# Designing a minibinder against an Arabidopsis cytidylyltransferase

The target was mitochondrial 3-deoxy-manno-octulosonate cytidylyltransferase from Arabidopsis thaliana. Its binding site combined a helix, an exposed strand and the loops around them.

Target sequence: ARYASSRFEGKPLVQILGKPMIQRTWERSKLATTLDHIVVATDDERIAECCRGFGADVIMTSESCRNGTERCNEALEKLEKKYDVVVNIQGDEPLIEPEIIDGVVKALQVTPDAVFSTAVTSLKPEDGLDPNRVKCVVDNRGYAIYFSRGLIPYNKSGKVNPDFPYMLHLGIQSFDSKFLKVYSELQPTPLQQEEDLEQLKVLENGYKMKVIKVDHEAHGVDTPDDVEKIESLMRERNMS

Starting 69-residue minibinder: SLEFVFAKDYEEAERVIRERGEEGRARILIMVEGPLSPEEWRRLEELVREVRRRKGLSKSDFRLFQLFR

The two are predicted to dock like this:
């Protein structure tokens, strides 16, 4: 059986066209066909109360969780059922598409030597220097080589190459459930800490992460301007 | 439910997109297993968009992802 959890990192109650961002993420996640169960994992009672109010199952996790991956492990340990795959859906991706969730799960299932899977999309060159947009490079077999808040690869000219197909990491990851406990017991690693990217601990310890490329127009939400951009896009698409 | 269709390379992907596109069925996710050049990727994406336009399918009805092998 497959399991998904939605974790929070401080912004999930921001309103987007009159609905909390977390509610939008939860509603879209429910449409995924590969998920058997969805929970909201949080250490914040205000978020928990909101999510219970719109009908989500909530698991309170400790403040000691250092990242969403550790929070997913704690949530999994508190669930009585066993699951083979766990999906972390970050709450700052309110336009995440259910098919991307399903594709990420499928990619992990068909890649037995990977312990994690995730998705990337095309990155607009003008967004390449934004440290809130995480970049990813992959090898010829679709395994992640590195993630960075800096623009990667570096161009020898010192400038952004408008012809290079830069890849933007989307805020969704799936995990082999057995590996989540291993992850939580591993010590923080230098690249993980320097970049503040939880997935780098996986790569730094020599584990493999499978990556799929999708056709998603990604909009992370970090500023009020990002909310305005998302609301405008939703109006253009007649989304409510 | 969502039907996953795997294609091993560009040529198979193009064929699958055309054949499944003619069927007009919703809820198909095509995953291309081989590496694609940026030009090949763009061409397949254009083909998928044309199928959607012709058949009145939404993005969630007919989709293309890249899965490397």

Every structure and binding outcome here was computed, and none was measured. Each variant was compared with the parent sequence, meaning the best design up to that point.

## 1. Met31Gln

Met31, on the binder's second strand, only grazed target Gly103, Lys106 and Ile212. With glutamine there, predicted affinity fell sharply, and the mutation was dropped. No reliable binding arrangement emerged. A polar amide may have disturbed the binder's own packing, but the contacts did not settle this.

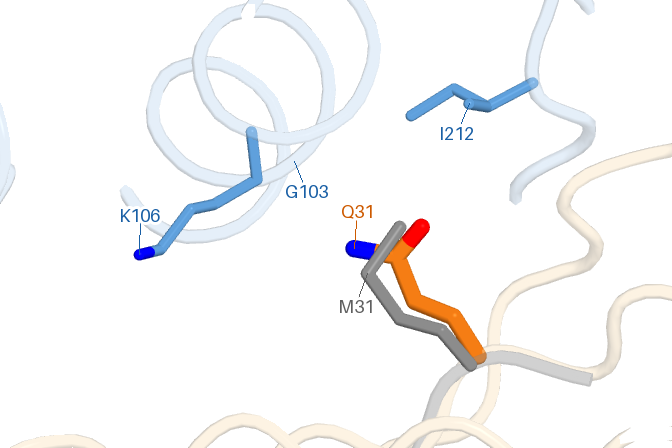
Met31Gln is shown with the old side chain in gray, the new one in orange, and target Gly103, Lys106 and Ile212 in blue. Only one of the repeated predictions is pictured each time, with dashes for its possible hydrogen bonds; the discussion ignores those that don't recur across predictions.

## 2. Ser60Asn

Binder Ser60 sat in a loop and brushed target Glu99. The asparagine variant was less likely to bind, by the model, and was set aside. Its placement on the target was uncertain, leaving no contacts to explain the result.

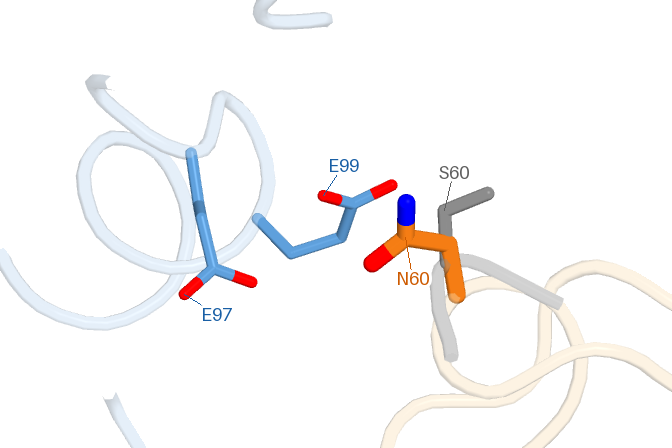
Ser60Asn is shown with target Glu97 and Glu99.

## 3. Phe68Trp

Phe68, near the binder's C-terminus, rested against target Val138, Arg141 and Gly142, while its backbone hydrogen-bonded to Lys210. Predicted affinity rose with tryptophan, and this variant became the parent sequence.

Trp68 kept those contacts and also reached target Met167, Val211, Ile212 and Lys213. Nearby, binder Gln66, Leu67 and Arg69 gained packing against target Lys213, Ile212 and Val110, respectively. The larger indole probably filled this partly hydrophobic patch better and helped seat the adjoining strand.

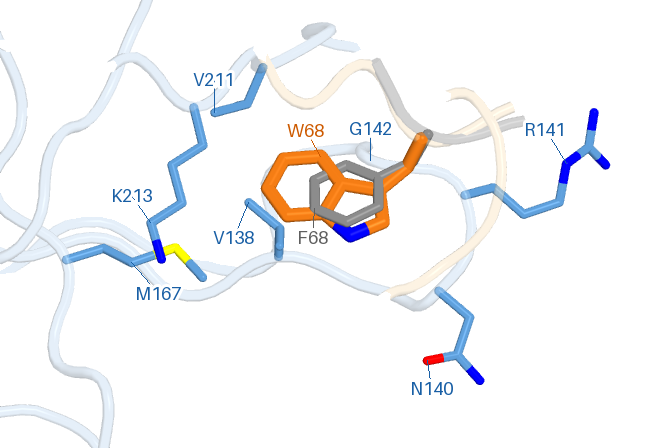
Phe68Trp is shown among target Val138, Arg141, Gly142, Met167, Val211 and Lys213.

## 4. Ser1Leu and Phe4Glu

Binder Ser1 lightly touched target Thr33, and Phe4, on the first strand, lay against target Asp102 and Lys106. The double mutant had much lower predicted affinity and was discarded.

Leu1 found no lasting contact. Glu4 formed a salt bridge with Lys106, but both it and binder Leu2 lacked the earlier packing against Asp102. An exposed charge pair may have been a poor trade for aromatic packing, although neither mutation was tested alone.

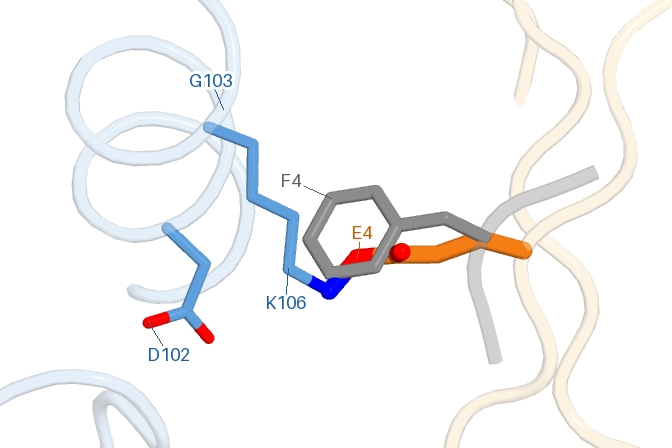
Phe4Glu is shown with target Asp102, Gly103 and Lys106.

## 5. Phe6Gly

Phe6, also on the binder's first strand, leaned on target Lys106. Predicted affinity fell steeply with glycine, so phenylalanine stayed. The Lys106 contact disappeared, as did the packing of binder Gln66 against target Lys213. Glycine offers no side chain and tends to destabilize strands, so both packing and fold may have suffered.

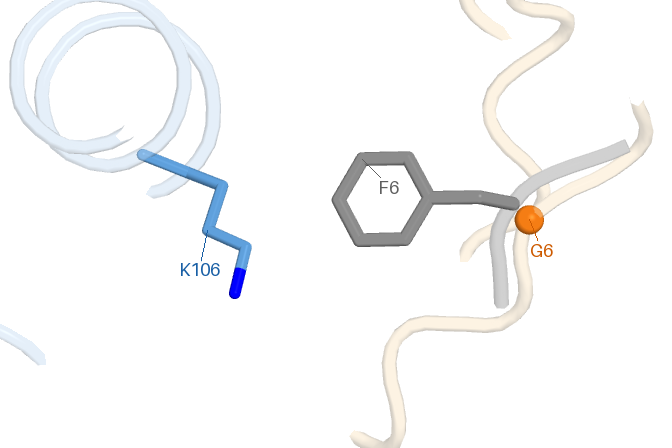
Phe6Gly is shown with target Lys106.

## 6. Arg63Lys

Arg63, on the binder's third strand, formed salt bridges with target Glu97, Glu99 and Asp215. Lysine gave lower predicted affinity and was not kept.

Lys63 bridged only to Glu97, though it touched Glu99. Binder Lys59 also lost its hydrogen bond to the Asp215 backbone and came near the like-charged target Arg237. Arginine's broad guanidinium group probably spanned this acidic cluster better than lysine's amine could.

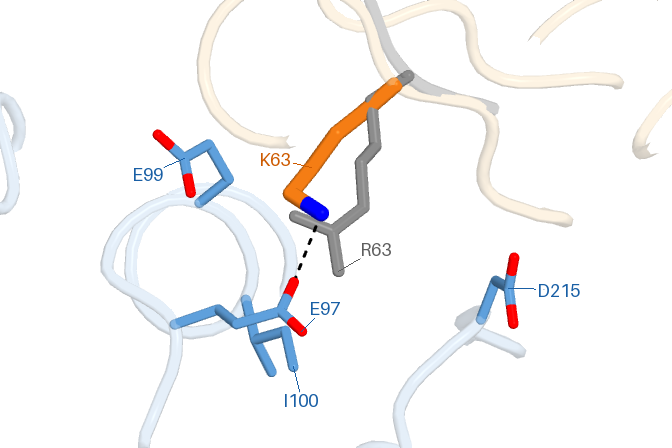
Arg63Lys is shown with target Glu97, Glu99, Ile100 and Asp215.

## 7. Ser60Arg

Binder Ser60, with its glancing contact on target Glu99, was next changed to arginine. By the model, this variant was more likely to bind, and it became the parent sequence, still carrying Trp68.

Arg60 packed against target Leu31 and Glu99, hydrogen-bonding to the backbone of the former and forming a salt bridge with the latter. Binder Arg63 gave up its own bridge to Glu99, while binder Lys59 picked one up with Glu97. Length and positive charge, both missing from serine and asparagine, likely explained the gain.

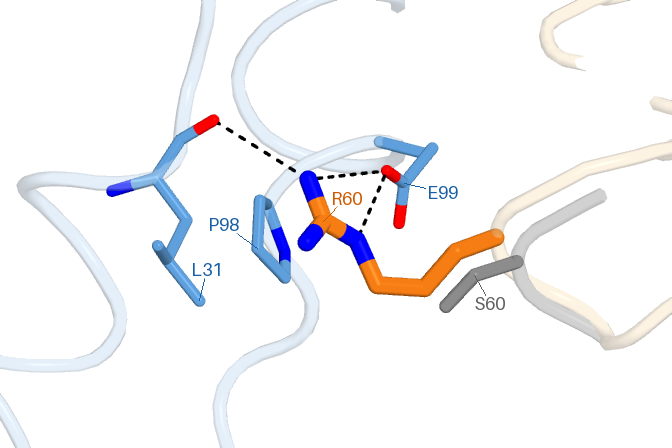
Ser60Arg is shown with target Leu31, Pro98 and Glu99.

## 8. Phe65Tyr

Phe65, on the binder's third strand, nestled among target Glu99, Ile100, Gly103, Ile212 and Val214. Predicted affinity fell with tyrosine, and the parent sequence stood.

Tyr65 hydrogen-bonded to the Ile100 backbone but lost contact with Gly103, and binder Arg63 regained its bridge to Glu99. The cost of burying a hydroxyl and shifting the ring may have outweighed the added bonds.

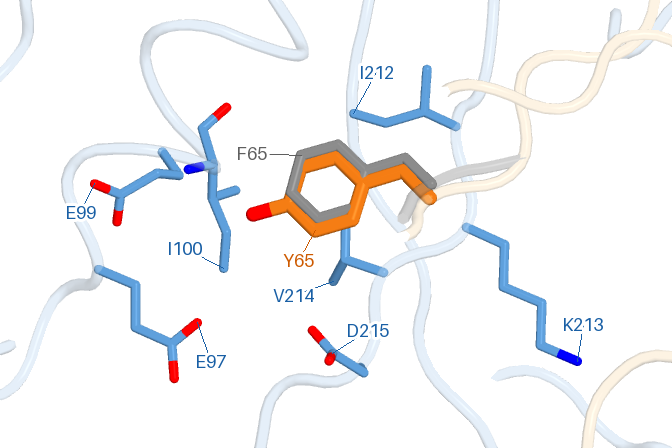
Phe65Tyr is shown with target residues including Glu99, Ile100, Ile212 and Val214.

## 9. Arg52Lys

Arg52, on the binder's second helix, had paired with target Asp215 in the starting design but had no consistent target contact in the parent sequence. The lysine variant had lower predicted affinity and was dropped.

Lys52 made no stable contact either. However, binder Lys59 and Arg60 lost their hydrogen bonds to the target backbone, and Lys59 approached target Arg237, even as binder Arg63 recovered Glu99. The effect may have been indirect, through the position of that binder loop.

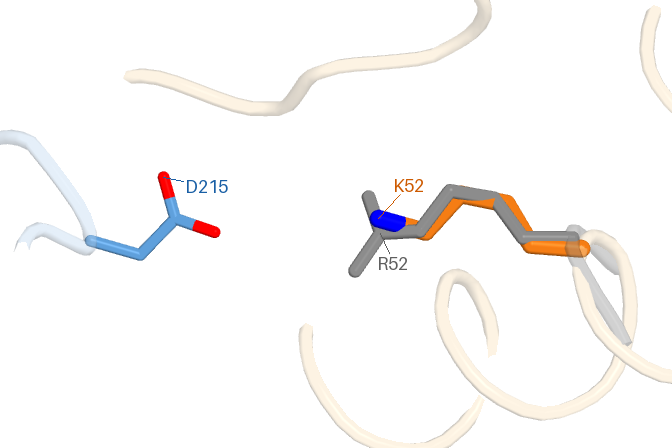
Arg52Lys is shown with target Asp215.

## 10. Arg60Asp

Aspartate replaced binder Arg60, which had engaged target Leu31 and Glu99. The variant was far less likely to bind, by the model, so arginine remained.

Asp60 lost the Leu31 contacts and put a negative charge close to target Glu97 and Glu99. Repulsion and lost reach were the likely causes, and a restored bridge from binder Arg63 to Glu99 did not compensate.

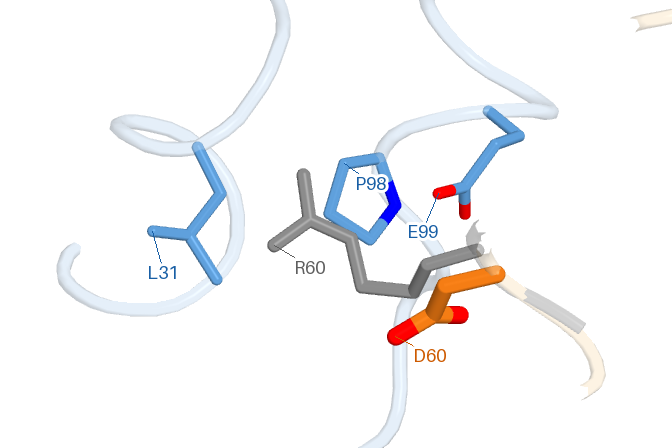
Arg60Asp is shown with target Leu31, Pro98 and Glu99.

## 11. Phe4Gln and Leu67Phe

Binder Phe4 covered target Asp102 and Lys106, while Leu67, on the third strand, met target Ala107 and Lys210. Together the mutations sharply lowered predicted affinity, and neither was retained.

Phe67 added contacts with target Val110 and Ile212, but Gln4 touched only Lys106. Binder Phe65 lost target Gly103 and Ile212, and binder Arg60 lost its hydrogen bond to Leu31. Removing the ring at position 4, crowding at position 67, or both could have been responsible.

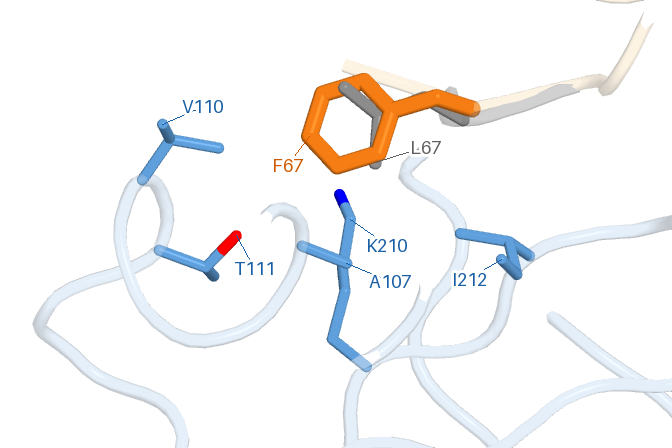
Leu67Phe is shown with target Ala107, Val110, Thr111, Lys210 and Ile212.

## 12. Pro38Glu and Glu45Leu

On the binder's second helix, Pro38 touched target Pro165, and Glu45 sat near the similarly charged target Asp215. Predicted affinity was higher for the double mutant, which became the parent sequence.

Glu38 kept the Pro165 contact and formed a salt bridge with target Lys213. Leu45 packed against Asp215, and binder Trp41 extended its contacts to target Val214 and Asp215. Meanwhile, binder Lys59 lost its hydrogen bond to Asp215, and Phe65 lost target Ile212. The new charge pair and the relief of repulsion were both plausible contributors, but their effects could not be separated.

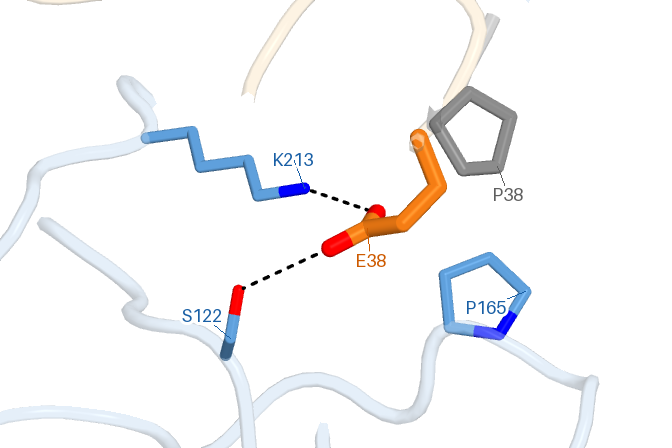
Pro38Glu is shown with target Ser122, Pro165 and Lys213.

## 13. Leu2Ile and Gln66Val

Leu2, near the binder's N-terminus, touched target Asp102, and Gln66, on the third strand, paired backbone to backbone with target Lys213. Predicted affinity was essentially unchanged, and the parent sequence was retained.

Both interactions survived, and Val66 also packed against Lys213. The mutations were probably tolerated because isoleucine resembles leucine and valine suits a strand held by backbone hydrogen bonding.

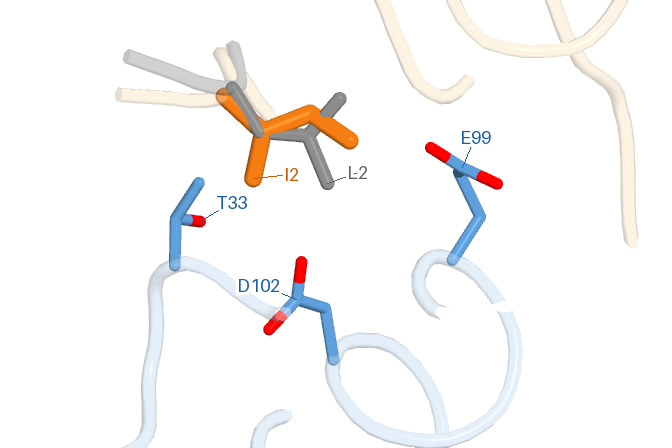
Leu2Ile is shown with target Thr33, Glu99 and Asp102.

## 14. Trp68Tyr

Binder Trp68 lay between target Val138, Arg141, Gly142, Met167 and the Val211 to Lys213 stretch. With tyrosine, predicted affinity fell, so tryptophan stayed.

Tyr68 made only the contacts that phenylalanine had originally made, although binder Met31 gained packing against target Lys106. The smaller ring apparently could not span the patch to Met167 and the target strand.

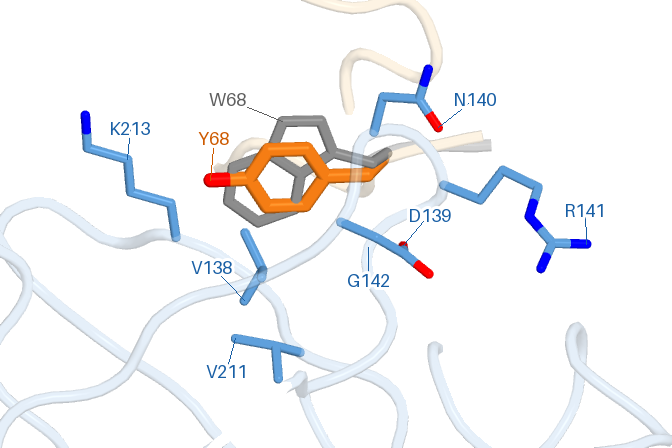
Trp68Tyr is shown with target residues including Val138, Arg141, Gly142, Val211 and Lys213.

## 15. Phe65Trp and Trp68His

Binder Phe65 contacted target Glu99, Ile100, Gly103 and Val214, while Trp68 occupied the patch around target Val138 and Met167. Changing both gave much lower predicted affinity, and the variant was rejected.

Trp65 reached target Ile212 and hydrogen-bonded to Asp215 but lost Gly103. His68 hydrogen-bonded to the backbone of target Asn140 but lost Val138, Met167 and Val211 to Lys213. Binder Lys59, Arg60 and Arg63 also lost polar interactions. The new hydrogen bonds probably failed to offset the lost packing, though each mutation's share was unknown.

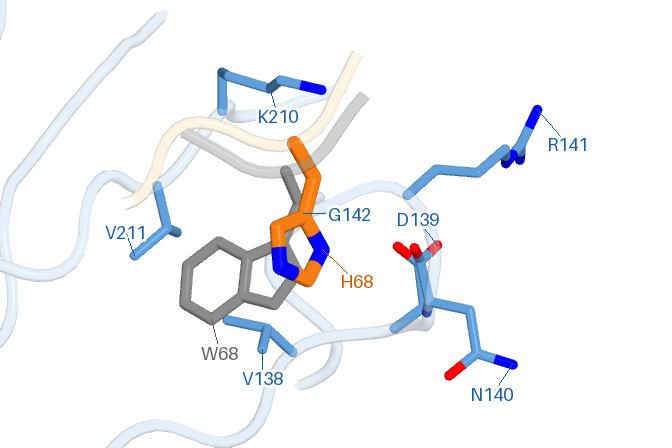
Trp68His is shown with target residues including Val138, Asn140, Arg141, Gly142 and Lys210.

## The final design and what this target favored

The best design was variant 12, carrying Pro38Glu, Glu45Leu, Ser60Arg and Phe68Trp. Its predicted affinity was much higher than that of the starting design, and its interface was modelled with confidence.

Final sequence: SLEFVFAKDYEEAERVIRERGEEGRARILIMVEGPLSEEEWRRLLELVREVRRRKGLSKRDFRLFQLWR

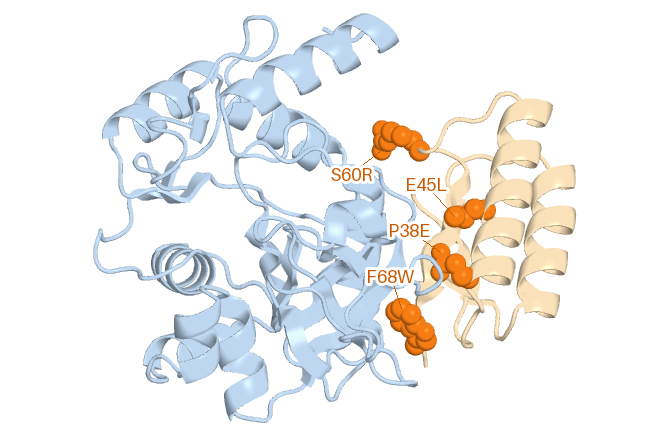
The final complex is shown with the target in pale blue, the binder in pale orange, and the side chains that differ from the start as orange spheres.

The predictions favored a binder strand paired with the backbone of target Lys213 through position 66 and flanked by well-fitted hydrophobic side chains. Tryptophan did best at 68 and phenylalanine at 65, with leucine retained at 67. Binder Phe4 and Phe6 covered the target helix around Lys106, though only Phe6 was tested alone.

Facing target Glu97, Glu99 and Asp215, the predictions favored arginine at binder positions 60 and 63. They also preferred it at 52, perhaps for indirect reasons. On the second helix, Glu38 and Leu45 were favored as a pair, alongside Trp41.

The predictions disfavored aspartate or asparagine at 60, lysine at 52 or 63, glycine at 6, glutamine at 31, and smaller rings at 68. They also disfavored variants that gained a hydrogen bond or salt bridge while giving up aromatic packing.